# A minibinder for the ribonuclease P protein of Sulfobacillus

A surface crowded with arginine and lysine poses an awkward problem. Its side chains are flexible and well hydrated, so a binder must repay the cost of stripping away their water, whether by pairing with their charges or by covering their stems and the nonpolar surface between them. The target here, the protein component of Sulfobacillus ribonuclease P, presented such a site.

Target sequence: MKHPVRLKKRAEFGAVIRRGRRFGDRLLVLFILPQSQAAVRIGFTAQRAVGGAVERNRVKRRLRAAVQEMAEHIGECGDLVVMGKPEVADAPWNEVLGALKRVLRRAGCWKERE

Starting binder: DEDEFFKLSFRDNPVIKRALEILGEGSDAEEVIRQLSRLLKKAKSPGEKAFILFLIDMVIDEIEDQ

Co-folded model of the target and the binder:
């Protein structure tokens, strides 16, 4: 299994947000831009309402860890951006995982393992 | 806050297009922030301002991350 790759280039990140489909949840928003490359690329951002750079980076790290935990369930669906809302900072871990699963399922990116 | 992203028309908005050009062309994070800040002064709509501010925050977070 390949791990999802970090989406790090500014232009690619911007393209996903500009042109991607959006799937909202109470804790986060998923943007997905379908691409034909083999590997999933995932970037992380946070809403301005989260706070300053320190709080936004804390939220991003929390979301990155959640994606890492669910990595085997993330299908080959293109470029993803996960945007944290303020509520994600202190949400119970199971709720963070649940939110990710819900938006990934709605986006058609969730893989059931056999 | 979510409404600001949904209100944007990205397709034919020259301010949004220029903001993404600045973001994608820039190598130096501080210069990108300066150019985006200049563009912010030209933005007329709340949606344009919110998008430019979001991009500025993203570049700031990049600096803080490493």
């Amino acid at each position: 299994m390949k791990h999802p790759v970090r989406l790090k280039k500014r232009a690619e990140f911007g393209a996903v947000i500009r042109r991607g489909r959006r799937f909202g949840d109470r804790l986060l928003v998923l943007f997905i831009l379908p691409q034909s490359q083999a590997a999933v690329r995932i970037g992380f951002t946070a809403q301005r309402a989260v706070g300053g750079a320190v709080e936004r980076n804390r939220v991003k790290r929390r979301l990155r860890a959640a994606v890492q935990e669910m990595a085997e369930h993330i299908g080959e669906c293109g470029d993803l951006v996960v945007m944290g809302k303020p509520e994600v900072a202190d949400a119970p871990w199971n709720e963070v995982l649940g939110a990710l699963k819900r938006v990934l399922r709605r986006a058609g990116c969730w893989k059931e393992r056999e | 806050d979510e409404d600001e992203f949904f209100k944007l028309s990205f397709r034919d908005n020259p301010v949004i297009k220029r903001a993404l050009e600045i973001l994608g062309e820039g190598s130096d994070a501080e210069e990108v922030i300066r150019q985006l800040s200049r563009l912010l002064k030209k933005a007329k709509s709340p949606g344009e301002k919110a998008f430019i501010l979001f991009l500025i925050d993203m570049v700031i977070d990049e600096i803080e991350d490493q």

All structures and changes in binding described here were computed, and none was measured.

The starting design had four helices. Helix 4 placed Phe54 and Met58 against a nonpolar patch formed by the target's Phe13, Ile17, Thr45 and Met83, while its acidic residues reached the target's Arg10 and Arg56. Helix 2 lay by the target's Arg10, Gly14 and Arg18, and helix 1 covered another edge of the site. Each candidate was built from, and compared with, the best design so far, called the incumbent.

## Helix 2 and the target's Arg10 and Arg18

The first candidate, L23R + G26A, was predicted to destabilize the complex severely. The binder's Leu23 had rested against the target's Arg10, and the backbone of loop residue Gly26 had hydrogen-bonded to that arginine. The candidate could not be placed reliably on the target. A positive charge beside Arg10 may have been repelled, or alanine may have strained a loop that needed glycine's flexibility.

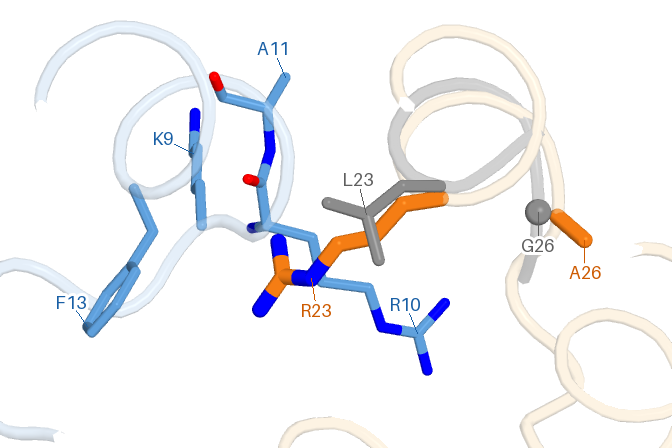
L23R + G26A, laid onto the earlier pose near the target's Lys9, Arg10 and Phe13, with old side chains gray, new ones orange and target residues blue. In every panel, a dashed line is a polar contact in that particular model; the description keeps to bonds found in a majority of the models.

G26W + L53W also brought a large predicted destabilization. It altered the same loop glycine along with the binder's Leu53, which had leaned on the target's Arg48 from helix 4. No dependable binding arrangement emerged. Tryptophan added considerable bulk in both places, and either could have been responsible.

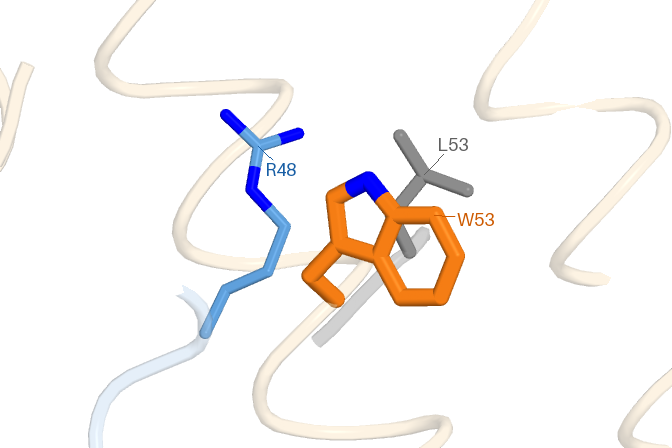
L53W beside the target's Arg48.

With L20H + I60V, the modelled complex became much less stable. The binder's Leu20 had covered the target's Gly14 and Arg18, whereas Ile60 only grazed the target's Ala53. The candidate's placement was uncertain, but histidine seemed the likelier problem, since it put a polar ring where an aliphatic side chain had fitted.

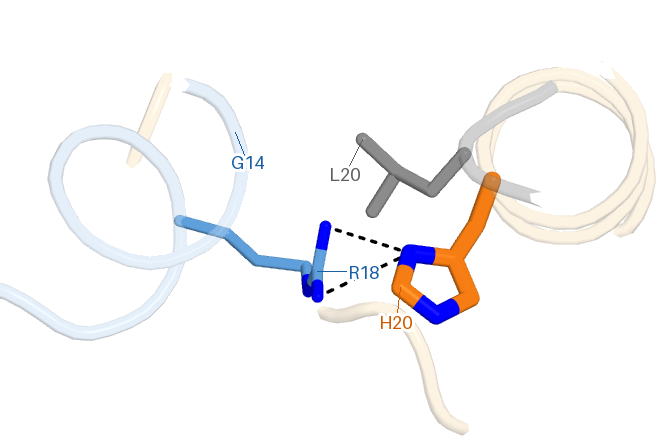
L20H near the target's Gly14 and Arg18.

L23Q + E62V was predicted to stabilize the complex. The binder's Gln23 kept leucine's contact with the target's Arg10 and added hydrogen bonds involving the backbone of each residue. Val62 gave up glutamate's salt bridge to Arg10 but lay against both that arginine and the target's Phe13. Nearby, the binder's Met58 reached the target's Ile17 and Val59 met Arg10, although Asp61 and Glu64 lost some contact. Burial and hydrogen bonding apparently outweighed the lost ion pair. Both substitutions were carried forward in the new incumbent.

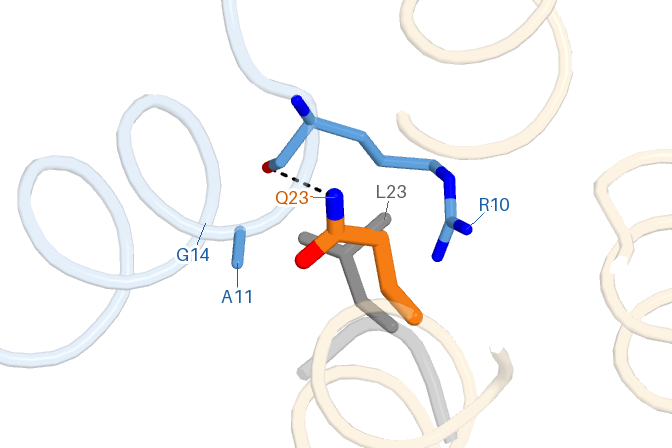
L23Q by the target's Arg10, Ala11 and Gly14, with the old binder laid onto the new pose.

## The rim near the target's Gln47 and Arg48

For E2D + A29V, the prediction was a heavy loss of stability. The binder's Glu2, in helix 1, had touched the target's Gln47, while Ala29, in helix 3, sat just within reach of the target's Arg10. The modelling found no convincing pose. Aspartate kept the charge with a shorter reach, and branched valine may have crowded its helix.

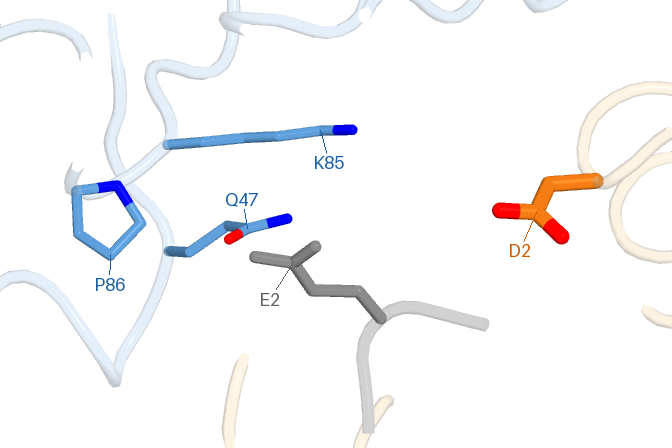
E2D, laid onto the earlier pose near the target's Gln47, Lys85 and Pro86.

L53W + E64V was predicted to destabilize the complex greatly. The binder's Trp53 still met the target's Arg48, as leucine had, while Val64 lost glutamate's marginal contact with the target's Ala53. Elsewhere, the binder's Glu2 left the target's Gln47, and Gln23 no longer nestled against the target's Arg10. These scattered losses suggested a shifted fit, and removing an acid near so basic a surface may also have mattered.

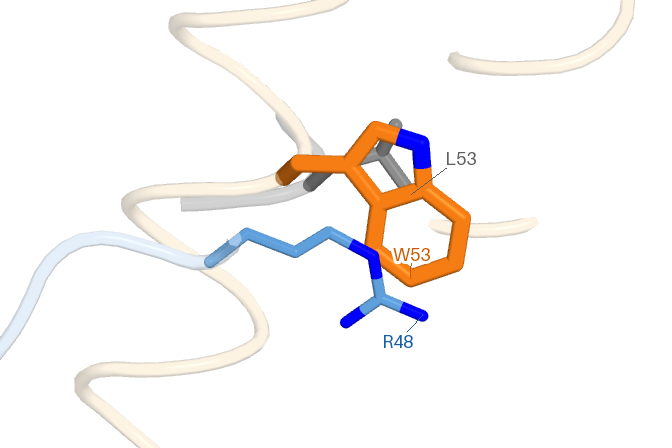
L53W next to the target's Arg48.

## The target's Phe13 and Ile17 face and its borders

D3Y + Q23F was predicted to stabilize the complex substantially. Binder position 3 had no persistent contact with the target as either residue. Phe23 gave up one of glutamine's hydrogen bonds, but kept the one from its own backbone to the target's Arg10 and spread its ring across Arg10, Phe13 and Gly14. The binder's Met58 also reached the target's Thr45. Glycine leaves room for a flat ring to approach a helix closely, so Phe23 was the plausible source of the gain, although it was not tested alone. This candidate became the incumbent, with both substitutions.

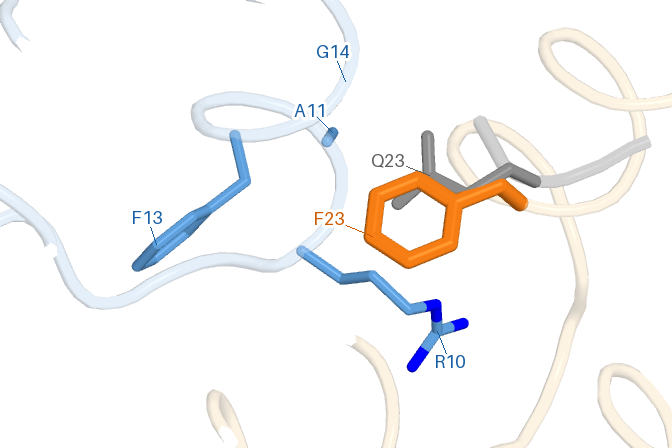
Q23F among the target's Arg10, Ala11, Phe13 and Gly14.

A steep drop in predicted stability followed S27V + L53F. The binder's Ser27, next to the loop glycine, had only brushed the target's Arg10, and Leu53 had met the target's Arg48. No trustworthy pose remained. Valine may have disturbed the loop, or a rigid ring may have suited position 53 less well than leucine.

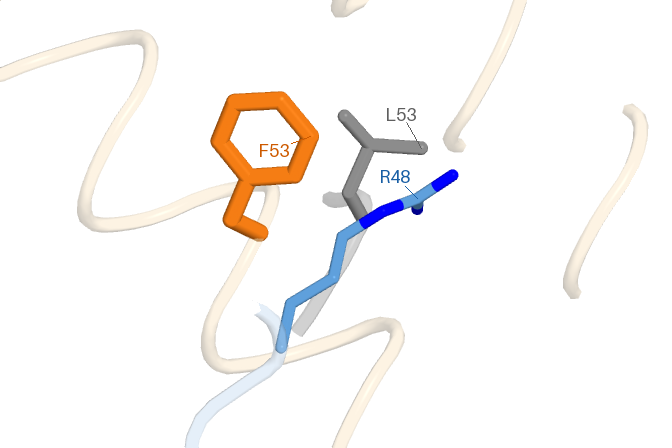
L53F alongside the target's Arg48.

A29Q + F51L left the modelled complex far less stable. The binder's Phe51 had reached the target's Ile17 from helix 4, and Ala29 had been at the fringe of the target's Arg10. Neither replacement held a lasting contact. Leucine, though still hydrophobic, was probably too small to span the gap to Ile17.

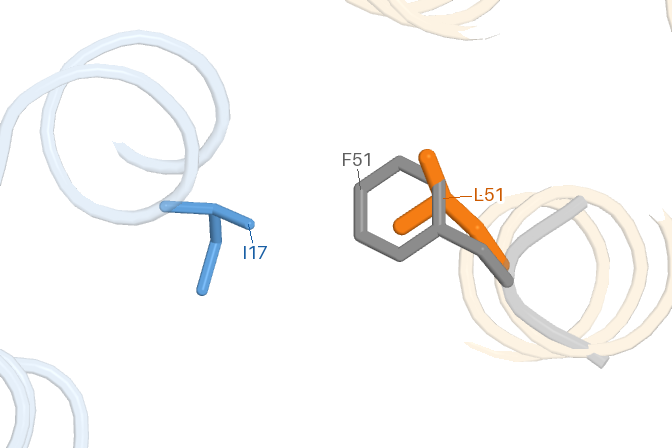
F51L near the target's Ile17.

E2V + D28W was predicted to be strongly destabilizing. In this incumbent, the binder's Glu2 formed a salt bridge with the target's Lys85, and loop residue Asp28 lay at the edge of the target's Arg10. The candidate had no well-defined placement. Both substitutions removed negative charge, which could have weakened attraction to the basic site.

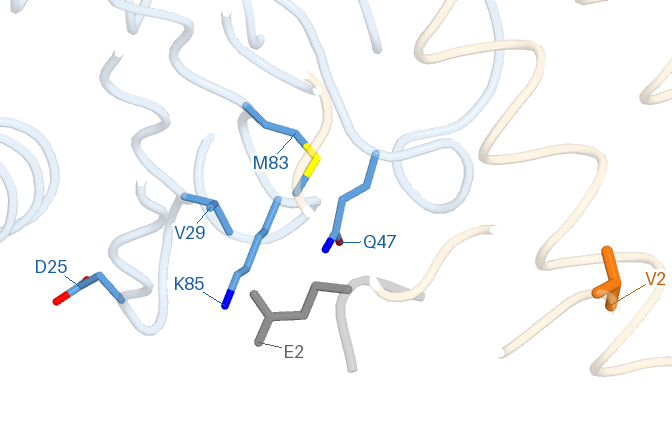
E2V, laid onto the earlier pose near the target's Val29, Gln47, Met83 and Lys85.

Predicted stability also fell sharply with F51L + V62Y. The binder again lost the ring that had met the target's Ile17, while tyrosine replaced the compact valine against the target's Arg10 and Phe13. The pose could not be established. Tyrosine may have overfilled that space, but F51L had already featured in a large loss and might have sufficed.

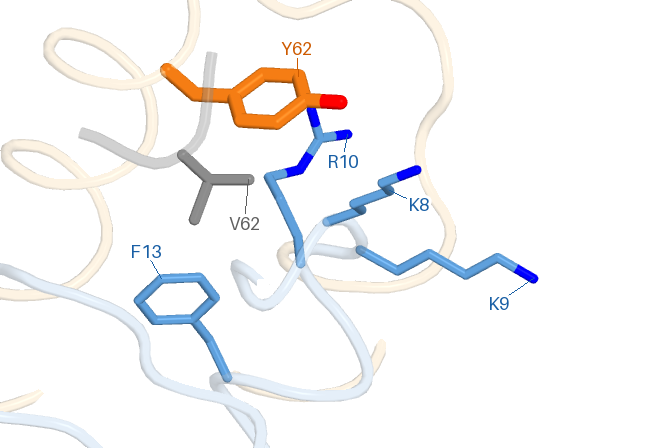
V62Y near the target's Lys9, Arg10 and Phe13.

F23Y + E64P was predicted to destabilize the complex by a wide margin. The binder's Phe23 had covered the target's Arg10, Phe13 and Gly14, and Glu64 had by now paired with the target's Lys60. No reliable arrangement was found. Tyrosine's hydroxyl may have lacked room, but proline both removed the acid and threatened the end of helix 4, so the result said little about tyrosine itself.

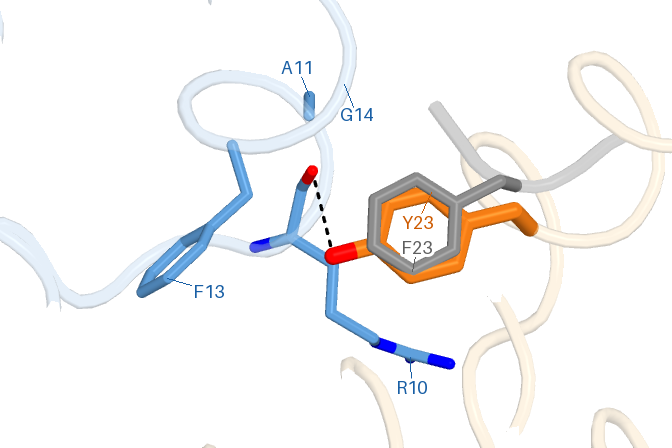
F23Y by the target's Arg10, Phe13 and Gly14.

F10P + A29L was predicted to destabilize the complex, though less drastically. The binder's loop residue Phe10 had spanned the target's Ile17, Arg18 and Arg22, whereas proline reached only Arg18. Leu29 made fuller contact with the target's Arg10 than alanine had. In helix 1, Phe6 took over from Phe5 against the target's Met83 and gained a backbone hydrogen bond to Arg22. These gains apparently fell short of replacing the ring's broad coverage.

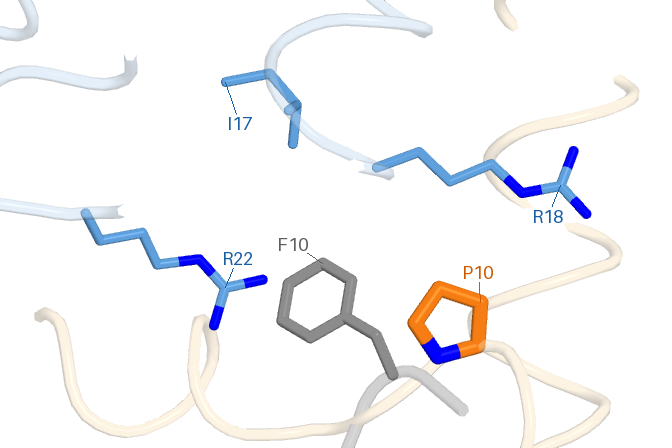
F10P near the target's Ile17, Arg18 and Arg22.

## Helix 4, the basic flank and the nonpolar patch

With L53R + M58Q, the complex was predicted to lose much of its stability. The binder's Leu53 had adjoined the target's Arg48, and Met58 had lain against the target's Phe13 and Thr45. The candidate did not settle into a credible pose. Arginine facing arginine invited repulsion, and glutamine brought a polar amide into a largely nonpolar patch; either could explain the loss.

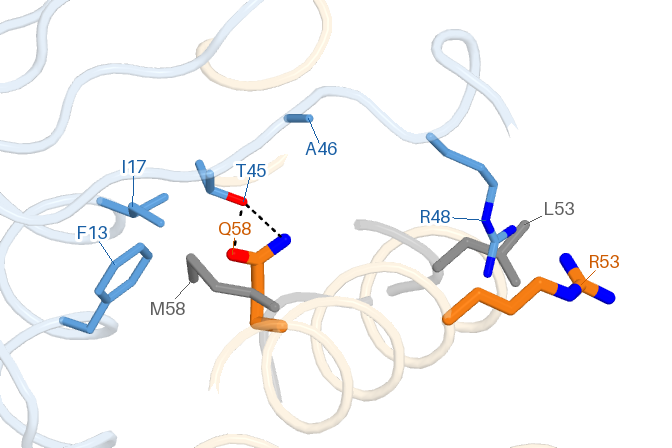
L53R + M58Q near the target's Phe13, Ile17, Thr45 and Arg48.

K17A + D65E was predicted to make the complex more stable. Binder position 17 stayed out of regular contact with the target. At the end of helix 4, Asp65 had formed salt bridges with the target's Arg6, Lys60 and Arg64. The longer Glu65 kept those to the arginines, lost Lys60 and lay against Lys8. The binder's Val62 also reached the target's Lys9, while Phe5 left Met83. Glutamate's reach may have helped, as may alanine's helix preference and the removal of a positive charge. The pair was retained, giving a new incumbent.

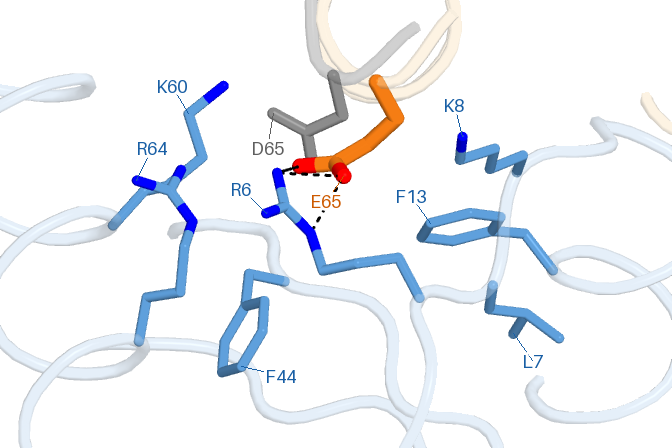
D65E among the target's Arg6, Lys8, Lys60 and Arg64.

D57R + E64T produced a major predicted destabilization. The binder's Asp57 had made salt bridges to the target's Arg48 and Arg56, and Glu64 to the target's Lys60. The candidate's position on the target was unresolved. Reversing a charge between arginines while neutralizing another acid probably undermined the electrostatic match along helix 4.

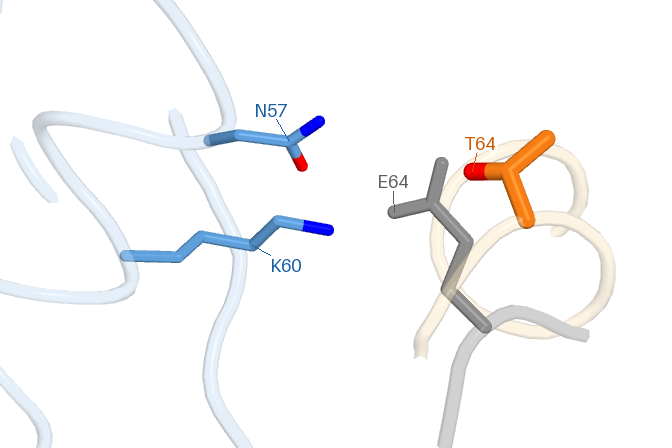
E64T, laid onto the earlier pose near the target's Asn57 and Lys60.

F54K + D61E was likewise predicted to destabilize the complex severely. The binder's Phe54 had sat against the target's Ile17, Thr45 and Met83, while Asp61 hydrogen-bonded to Thr45 and paired with the target's Arg56 and Lys60. No secure pose was obtained. Burying lysine in the nonpolar patch was the more obvious liability, although a longer acid might also have upset the polar network.

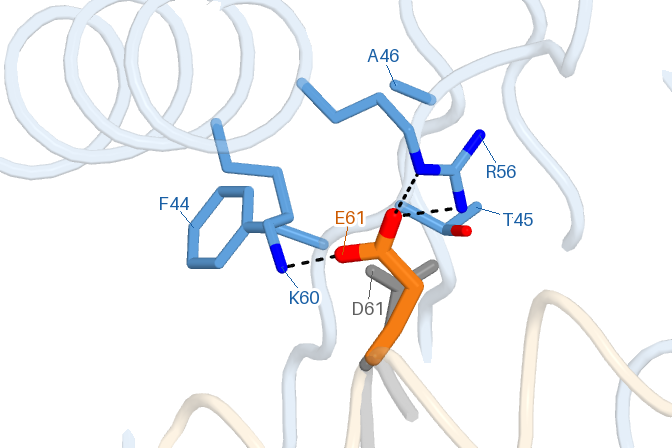
D61E near the target's Thr45, Arg56 and Lys60.

Under L20V + V62A, predicted stability dropped a long way. The binder's Leu20 had touched the target's Ile17 and Arg18, whereas valine met Gly14 and Arg18. Ala62 lost valine's hold on the target's Lys9, Arg10 and Phe13. Despite some new contacts with target arginines, the binder's Phe23 left Phe13, Met58 left Ile17, and Asp61 lost its hydrogen bond to Thr45. Trimming both side chains seemed to loosen the surrounding interface.

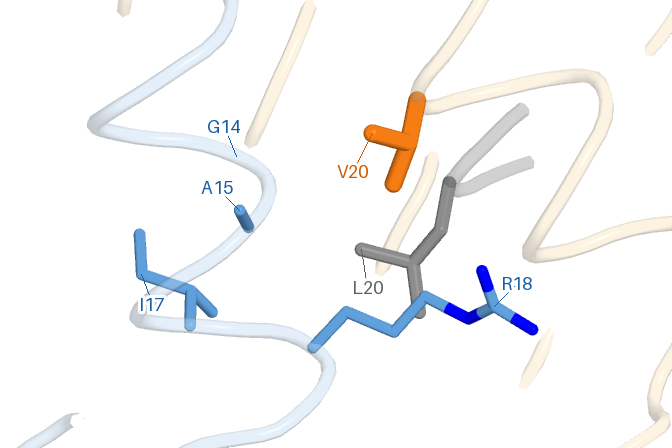
L20V near the target's Gly14, Ile17 and Arg18.

## The interface as a whole

The best design carried D3Y + K17A + L23F + E62V + D65E. It was predicted to form a far more stable complex than the starting design, with a confidently modelled interface.

Final binder: DEYEFFKLSFRDNPVIARALEIFGEGSDAEEVIRQLSRLLKKAKSPGEKAFILFLIDMVIDVIEEQ

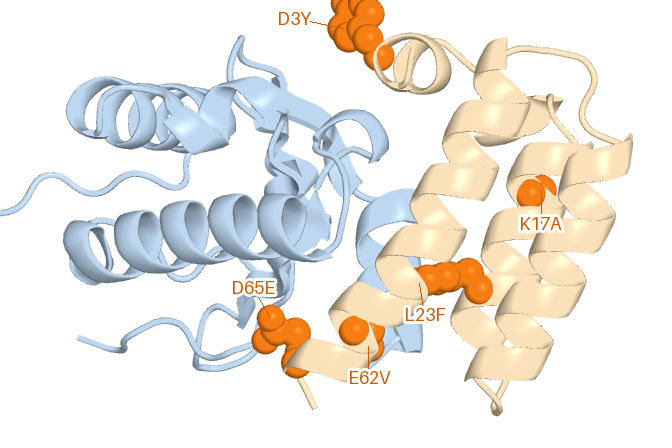
The final complex, with the target pale blue, the binder pale orange and side chains that differ from the start as orange spheres.

Because substitutions came in pairs, the preferences at individual positions remained inferences. The predictions favored a well-filled nonpolar center, with the binder's Phe23 over the target's Arg10, Phe13 and Gly14, and a compact Val62 beside Arg10 and Phe13. The binder's Leu20, Phe51, Phe54 and Met58 gathered around the target's Ile17. Aromatic rings at binder positions 6 and 10 extended this cover toward the target's Met83 and Arg18, respectively, while Leu53 met the target's Arg48.

Along the basic flank, the predictions favored acids on the binder: Asp57 for the target's Arg48 and Arg56, Asp61 for Thr45, Arg56 and Lys60, Glu64 for Lys60, and Glu65 for Arg6 and Arg64. They also favored keeping the binder's Glu2 near the target's Gln47 and Arg48, and Gly26 with its backbone hydrogen bond to Arg10. They weighed against positive charges facing the site, smaller or more polar replacements for the central hydrophobic residues, extra bulk at binder positions 26 to 29 or 53, and loss of the acids at positions 57 and 64.